# A nanobody interface with Saposin-B-Val

The target is Saposin-B-Val: GDVCQDCIQMVTDLQNAVRTNSTFVEALVNHAKEECDRLGPGMADMCKNYISQYSEIAIQMMMHMQPKDICGLVGFCEEV

The starting nanobody, numbered sequentially along its chain, is: QVQLVESGGGMVQPGGSLRLSCAASGFTIRYYLMSWVRRAPGKGPEWVSTILSYSGSTSYADSVKGRFTISRDNAKNTLYLQMNSLKPEDTALYYCATLEVRGFPPSWHWGQGTQVTVSS

A model of the two together, with the target as the first chain:
């Protein structure tokens, strides 16, 4: 449906940004860490540490997956 | 109680082959994304390969593409990594992993790892 198609387009755009902008990954990771503050004290620190620990693996994996498969993993598309 | 137990590591000469196994218990690997990740001496963790849940679609890091093959045997609840044309830079502790995205935060579950050493 519409959510799935929107996710696919967003992931495609993110992958393209990673390929063409050498500073994009750092900005994306920093933005994700800033979003951790929404969880409140204590939880925010756990969230930031988690991102620091796993972001490189997640990005490497994401860049080698098809957008449809990524979107299926996170629940916006049906898995096949 | 999720458990992942890797095996099949060892010492091998450059150009050789090894097959790693990962026995899973406490969950059914068919329904989860399964990955191999490695940690070389002096380096952080490096993603190696992933096999998707139902579809079985596979992906590989550029450094291993064409040489490594991920597969699974759902009946045995076991994940495999066939490693061919091994190079010294493949020396690492290899972990079997699954990513759980249902719930927050998303979490990786890891085994204890199996050592692969490629040297003459």
């Amino acid at each position: 449906g519409d959510v799935c198609q929107d996710c696919i387009q967003m992931v495609t755009d993110l992958q393209n940004a990673v390929r063409t902008n050498s500073t994009f990954v750092e900005a994306l990771v920093n933005h994700a860490k800033e979003e951790c503050d929404r969880l409140g004290p204590g939880m925010a620190d756990m969230c930031k540490n988690y991102i620091s620990q796993y972001s490189e693996i997640a990005i490497q994996m994401m860049m080698h997956m098809q957008p449809k498969d990524i979107c299926g993993l996170v629940g916006f598309c049906e898995e096949v | 109680q999720v458990q992942l137990v890797e095996s099949g590591g060892g010492m091998v000469q450059p150009g050789g082959s090894l097959r790693l196994s990962c026995a899973a218990s406490g969950f059914t690997i068919r329904y989860y994304l399964m990955s191999w990740v490695r940690r070389a001496p002096g380096k952080g963790p490096e993603w190696v390969s992933t096999i998707l849940s139902y579809s079985g679609s596979t992906s590989y890091a550029d450094s291993v593409k064409g040489r490594f093959t991920i597969s699974r045997d759902n009946a045995k609840n076991t994940l495999y990594l066939q490693m061919n044309s091994l190079k010294p830079e493949d020396t690492a502790l290899y972990y079997c992993a699954t990513l759980e995205v249902r719930g927050f935060p998303p979490s990786w579950h890891w085994g204890q790892g199996t050592q692969v050493t490629v040297s003459s």

All structures and binding outcomes described here are computational predictions, and none has been measured.

## CDR3 and CDR2 near target Met61 and His64

The mutant L99F ranks level with the starting design. Leu99, in the binder's CDR3, only grazes target Met61 and Leu73, and the phenylalanine makes an equally faint contact with target Tyr50. The larger ring apparently finds no surface to settle against, and the starting design remains the parent sequence.

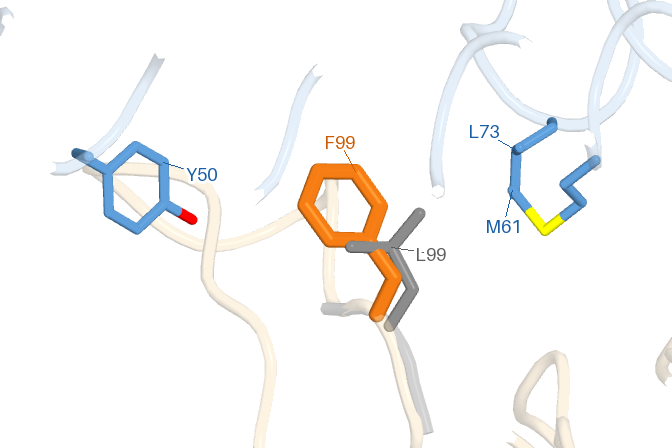
L99F near target Tyr50, Met61 and Leu73, with the old side chain in gray, the new one in orange and target residues in blue. Throughout, dashed lines are the polar contacts of just the one model drawn; some don't hold up in repeat predictions, and the text doesn't count them.

S59N/L99Y/P106I also leaves the prediction essentially unchanged. Binder Asn59 rests on target His64 as the serine does, and Ile106 keeps the proline's hydrogen bond to target Tyr50, a backbone interaction that needs no particular side chain. Tyr99 sits more firmly on target Leu73, but the set brings no net gain and is not kept.

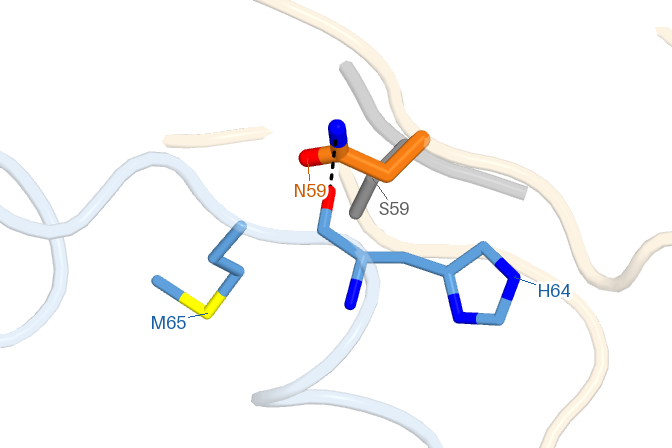
The S59N swap beside target His64 and Met65.

With T50W/Y54K/S57Y, all in CDR2, the design ranks lower. In the parent sequence, binder Thr50 lies against target Met61, binder Tyr54 brushes target Glu79 and Val80, and Ser57 has no lasting partner. The mutant cannot be placed reliably on the target. Tryptophan may be too bulky for the threonine's space, but there are no new contacts to support that inference.

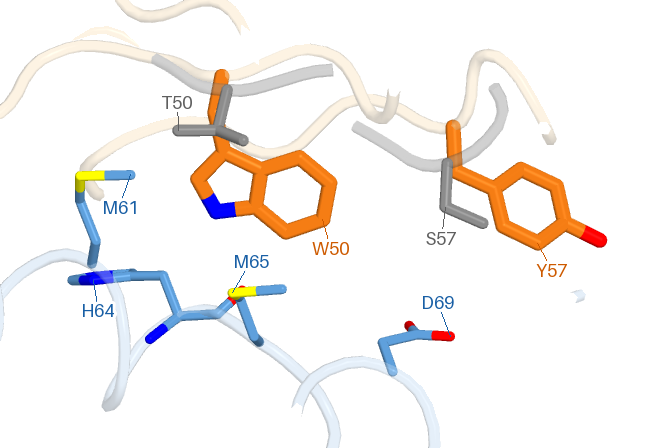
T50W and S57Y with target Met61, His64, Met65 and Asp69.

The single swap S59Y comes out ahead in the prediction. Where the serine reaches only target His64, the tyrosine lies along His64, Met65 and Gln66 and forms hydrogen bonds with the target's Gln66 backbone and Asp69. Tyrosine probably suits this spot because its ring covers the end of a helix while its polar tip can meet the groups beyond. This mutant becomes the parent sequence.

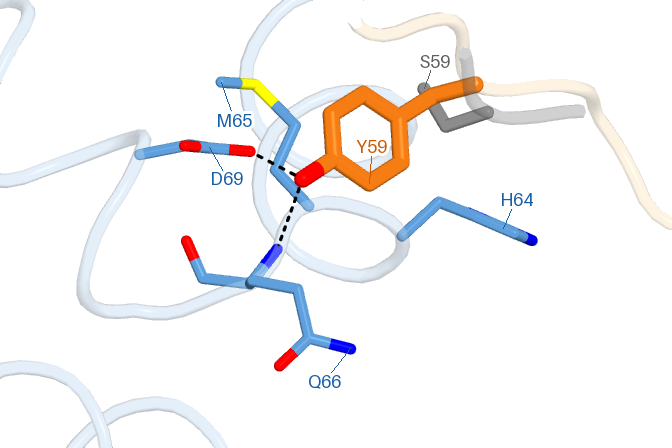
S59Y beside target His64, Met65, Gln66 and Asp69.

T50S/Y59T/F104L falls behind the new parent sequence. Binder Ser50, lacking threonine's methyl group, only skims target Met61, and Thr59 retains just the contact with target His64. In CDR3, Leu104 gives up the phenylalanine's packing on target Leu39. Each swap shrinks a side chain and loses contact, so the cost may be shared.

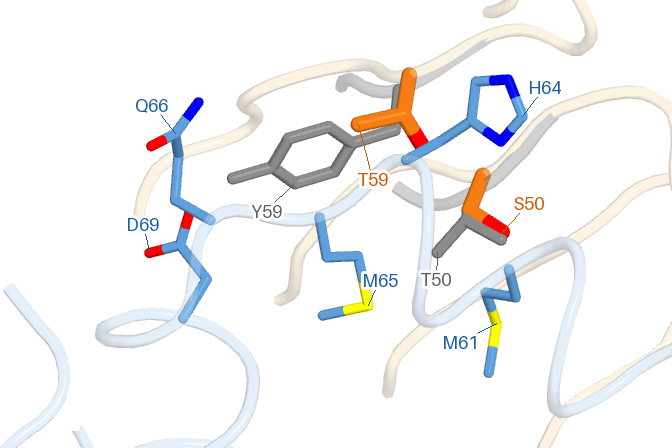
Y59T and T50S with target Met61, His64, Met65, Gln66 and Asp69.

## The nonpolar surface around target Met61

Y59S/E100I/W108L ranks far lower, and no dependable model of its complex emerges. It undoes the favorable tyrosine at binder position 59 and removes Trp108, whose broad indole covers target Tyr54 and Met61 in the parent sequence. Binder Glu100 has no regular contact to lose. Removing aromatic rings from separate parts of the interface is a plausible cause, though the tryptophan's share is not isolated.

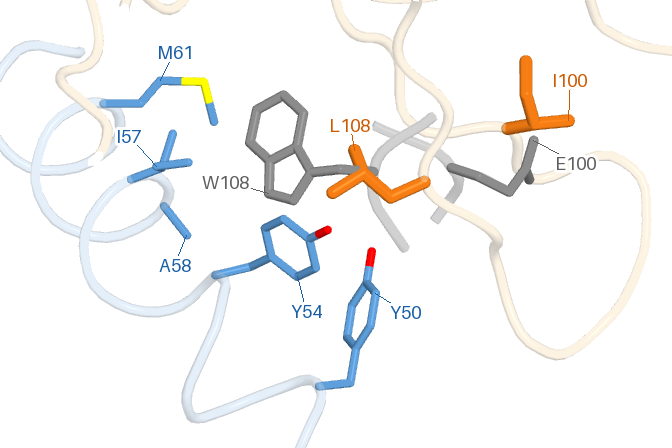
W108L and E100I, laid onto the earlier design's pose, with target Tyr50, Tyr54, Ile57, Ala58 and Met61.

The prediction places L33F/T50V/F104L behind the parent sequence. Binder Phe33 still meets target Met61 and Leu73, and Val50 still meets Met61. However, Leu104 again misses target Leu39, and the unchanged binder Trp108 loses its hold on Met61. A larger ring at position 33 may crowd the side chains that share this methionine, so keeping a residue's own contacts need not preserve those of its neighbors.

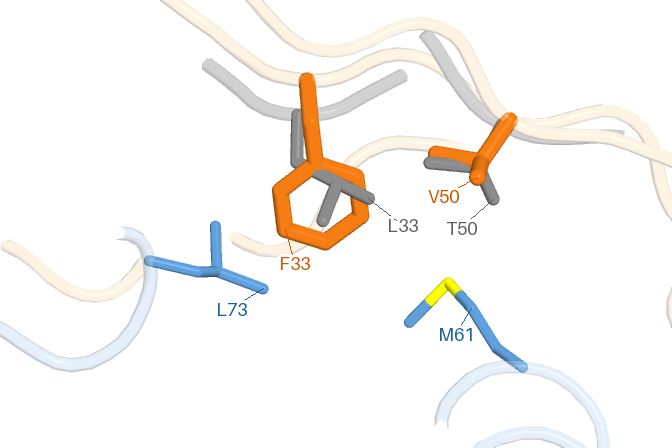
L33F and T50V beside target Met61 and Leu73.

## The loops facing target Asp69, Leu73 and Glu79

Y31H/L52Y/Y54R ranks higher. Binder Tyr52 keeps the leucine's contact with target Asp69 and extends to Leu73, packing against it and hydrogen bonding to its backbone. His31, like the tyrosine it replaces, has no consistent partner, and Arg54 touches target Glu79 more lightly than the old ring does. Elsewhere, binder Leu33 gains target Met65 and binder Ser57 bonds to Asp69. Position 52 shows the clearest local gain, although arginine's charge may also suit the acidic end of the target. All three swaps enter the parent sequence.

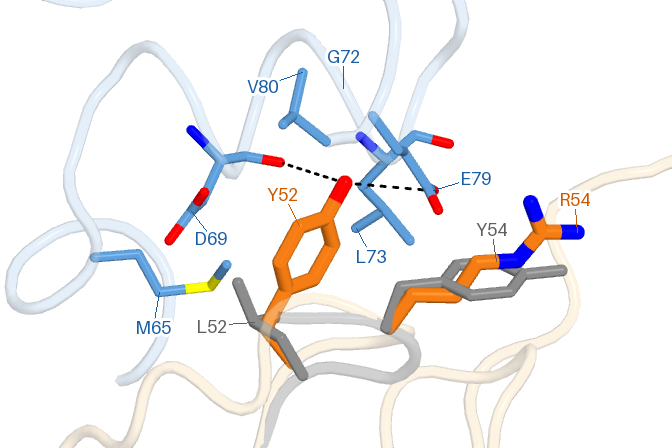
L52Y and Y54R with target Met65, Asp69, Gly72, Leu73, Glu79 and Val80.

S35I/Y59N/F104E comes out far behind, with its placement on the target uncertain. Asparagine is probably too short to span target His64 through Asp69 as binder Tyr59 does. Glu104 puts a charge where phenylalanine meets the nonpolar target Leu39, and Ile35 adds bulk where serine just reaches target Met61. Any of these could contribute.

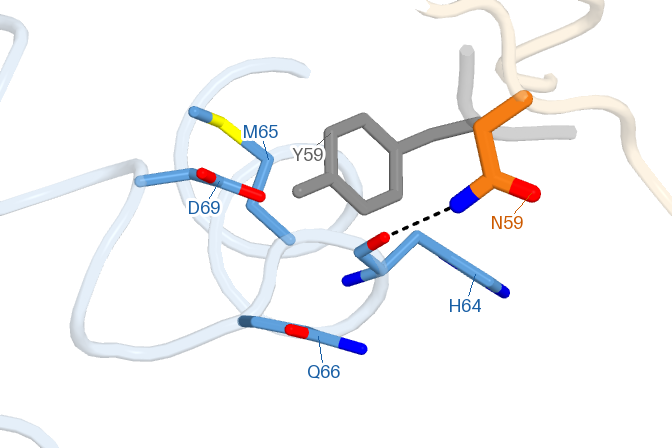
Y59N near target His64, Met65, Gln66 and Asp69.

On its own, Y52I ranks lower than the parent sequence. The isoleucine lies against target Met65 and Asp69 but loses both the packing and the backbone hydrogen bond at Leu73. Binder Leu33 also lets go of Met65, and binder Ser57 no longer bonds to Asp69. Added packing of binder Tyr59 on Asp69 seems insufficient to compensate in this background, so Tyr52 stays.

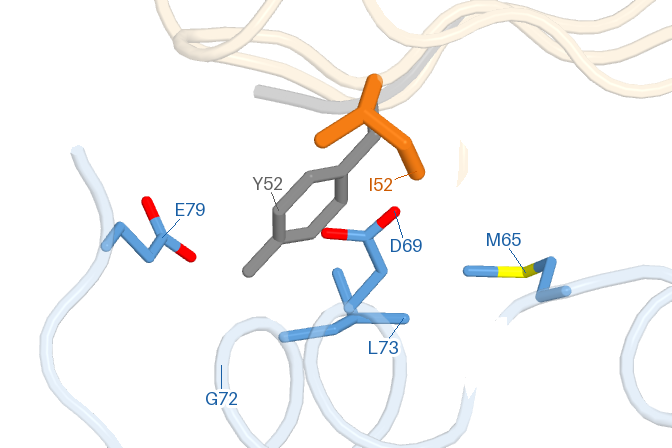
Y52I among target Met65, Asp69, Gly72, Leu73 and Glu79.

L99V makes no appreciable difference to the ranking. The shorter valine withdraws from the leucine's glancing contacts with target Met61 and Leu73, while binder Ser53 picks up a hydrogen bond to target Glu79. As with phenylalanine and tyrosine earlier, position 99 appears tolerant. The parent sequence is unchanged.

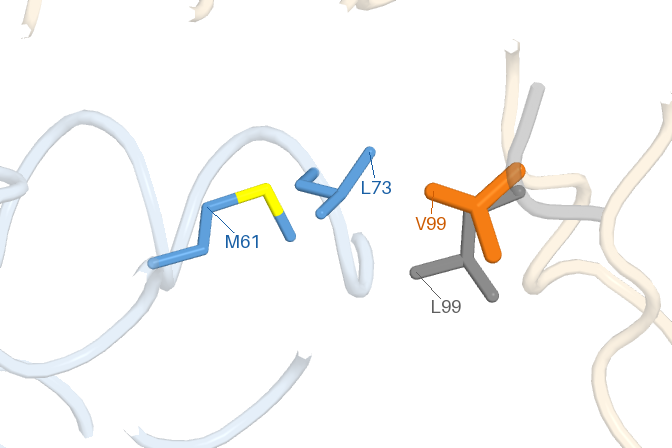
L99V with target Met61 and Leu73.

The CDR1 swap L33P drops far behind in the prediction. Binder Leu33 bridges target Met61, Met65 and Leu73, whereas proline reaches only Leu73. The losses spread into CDR2: Thr50 leaves target Met61, Ser57 loses its bond to target Asp69, and Tyr59 loses its bond to the target's Gln66 backbone. Gains for binder Ser53 at Glu79 and Tyr59 at Asp69 do not make up for this. Proline restricts the backbone and lacks an amide hydrogen, so it may distort the structure supporting these residues.

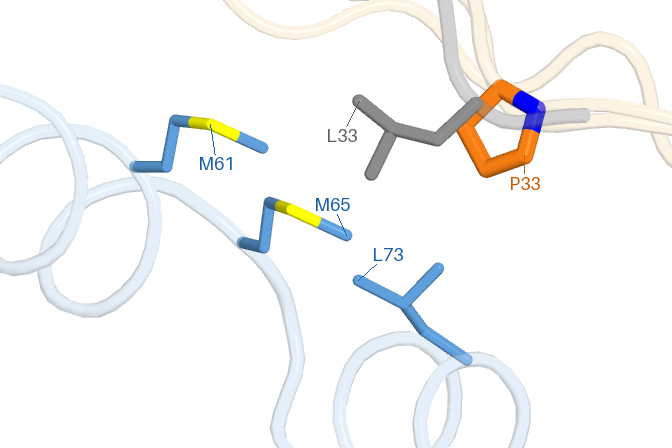
L33P beside target Met61, Met65 and Leu73.

S53Y/R54N/Y59F ranks much lower as well. Binder Tyr53 and Asn54 engage the target's tail more closely than their predecessors, adding packing and hydrogen bonds at Glu79 and Val80. Phe59 still covers target His64 and Met65 and rests on Asp69, but the hydrogen bonds to Gln66 and Asp69 vanish. Binder Ser57 loses its bond to Asp69 too, and Phe104 leaves target Leu39. The pattern suggests that the polar contacts around Tyr59 matter more than extra contact with the tail, though the hydroxyl is not tested alone.

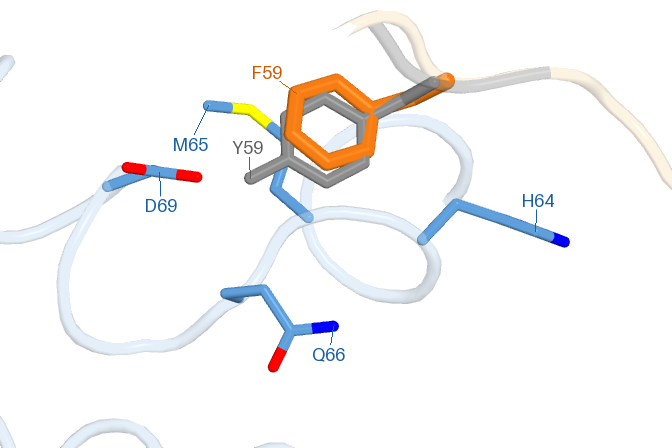
Y59F with target His64, Met65, Gln66 and Asp69.

For Y52F/R54Q/S107N, the result is a far lower rank and no trustworthy bound arrangement. Phe52 lacks the hydroxyl that presumably bonds to the backbone of target Leu73, and Gln54 removes a positive charge near target Glu79. Asn107 replaces a serine in marginal contact with target Tyr50. The old contacts do not readily explain so large a drop.

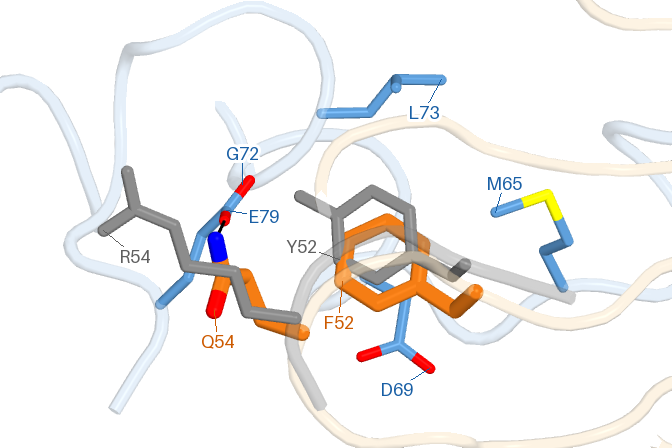
Y52F and R54Q near target Met65, Asp69, Gly72, Leu73 and Glu79.

## CDR2 and CDR3 across the target's helices

I29L/Y52I/L99V comes out ahead of the parent sequence. Binder Ile52 gives up the tyrosine's hydrogen bond but here touches target Leu73 as well as Met65 and Asp69. Neither Leu29 nor Val99 holds a contact of its own. Around them, binder His31 bonds to target Glu79, Val101 reaches target Val74, and Arg102 bonds to the backbone of target Gly72. Meanwhile, binder Leu33 releases Met65 and Leu73, and Thr50 releases Met61.

Since Y52I alone ranks lower and L99V alone is neutral, the gain seems to depend on I29L or on the combination, perhaps through a shift in how the loops sit. All three swaps are carried into the parent sequence.

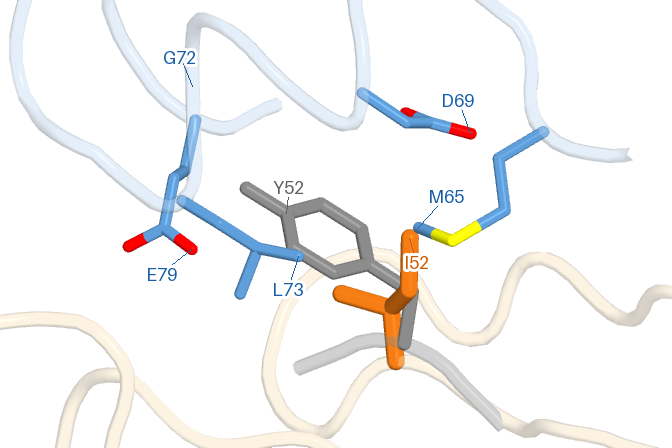
Y52I with target Met65, Asp69, Gly72, Leu73 and Glu79.

R54Y/Y59L/R102S ranks far below this parent sequence. Binder Tyr54 gains packing around target Gly72 and Leu73 and bonds to the backbones of Asp69 and Leu73, but it forfeits the salt bridge that Arg54 now makes with target Glu79. Leu59 keeps only target His64 and Met65, and Ser102 loses the arginine's contacts with target Gly72, Leu73 and Val74. The hydrogen bonds from binder His31 and Ser57 also disappear. The new ring apparently cannot replace such a widespread polar network.

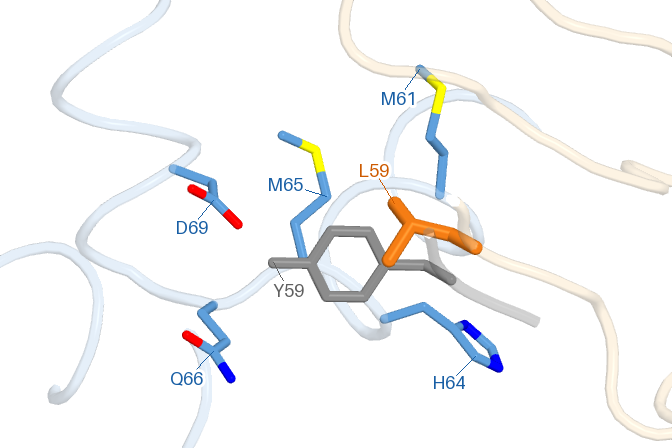
Y59L beside target Met61, His64, Met65, Gln66 and Asp69.

The prediction puts I52H/P105I/W108I far behind. Binder His52 keeps target Asp69 but trades the nonpolar Met65 and Leu73 for Glu79, and Ile105 loses the proline's contact with target Tyr50. Ile108 still meets target Tyr50 and Tyr54, yet lacks the tryptophan's hydrogen bond to Tyr50 and its reach to Ile57 and Met61. Thinner nonpolar coverage under both loops is a likely cause, and the parent sequence stands.

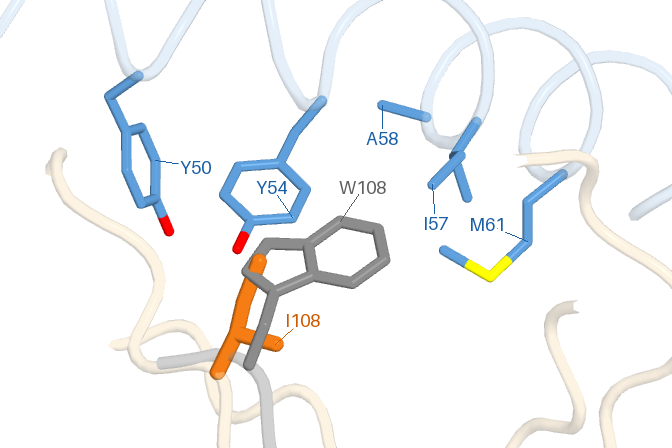
W108I with target Tyr50, Tyr54, Ile57, Ala58 and Met61.

## The interface as a whole

The best design carries I29L/Y31H/L52I/Y54R/S59Y/L99V. It ranks far higher than the starting nanobody, and its interface is predicted with confidence.

Its sequence is: QVQLVESGGGMVQPGGSLRLSCAASGFTLRHYLMSWVRRAPGKGPEWVSTIISRSGSTYYADSVKGRFTISRDNAKNTLYLQMNSLKPEDTALYYCATVEVRGFPPSWHWGQGTQVTVSS

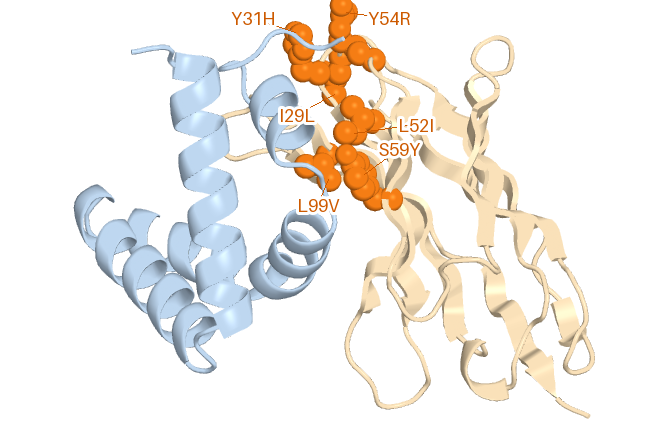
The whole final complex, with the target in pale blue, the binder in pale orange and side chains that differ from the start as orange spheres.

The predictions favor broad nonpolar coverage of the target's surface from Tyr50 to Met61. Binder Trp108 and Pro105 supply it alongside the framework residues Val37, Pro45, Trp47 and Trp110, which are never varied. Leucine at binder position 33 adds to the packing on Met61.

From target His64 to Asp69, they favor tyrosine at binder position 59, which combines ring packing with hydrogen bonds and is the only gain isolated by a single swap. Position 52 does best when it reaches target Leu73, with tyrosine or isoleucine depending on the surrounding sequence. At the polar edge, the best model uses binder Arg54 and His31 against target Glu79, Ser57 against Asp69, and Arg102 against the backbone of Gly72 and Leu73, although their separate contributions are unknown. Position 99 accepts several nonpolar or aromatic side chains.

The predictions argue against proline at binder position 33 and against giving up Tyr59, even for phenylalanine. With less certainty, because the swaps come in groups, they also disfavor shrinking Trp108, replacing Thr50 or Phe104, and removing the arginines at positions 54 and 102.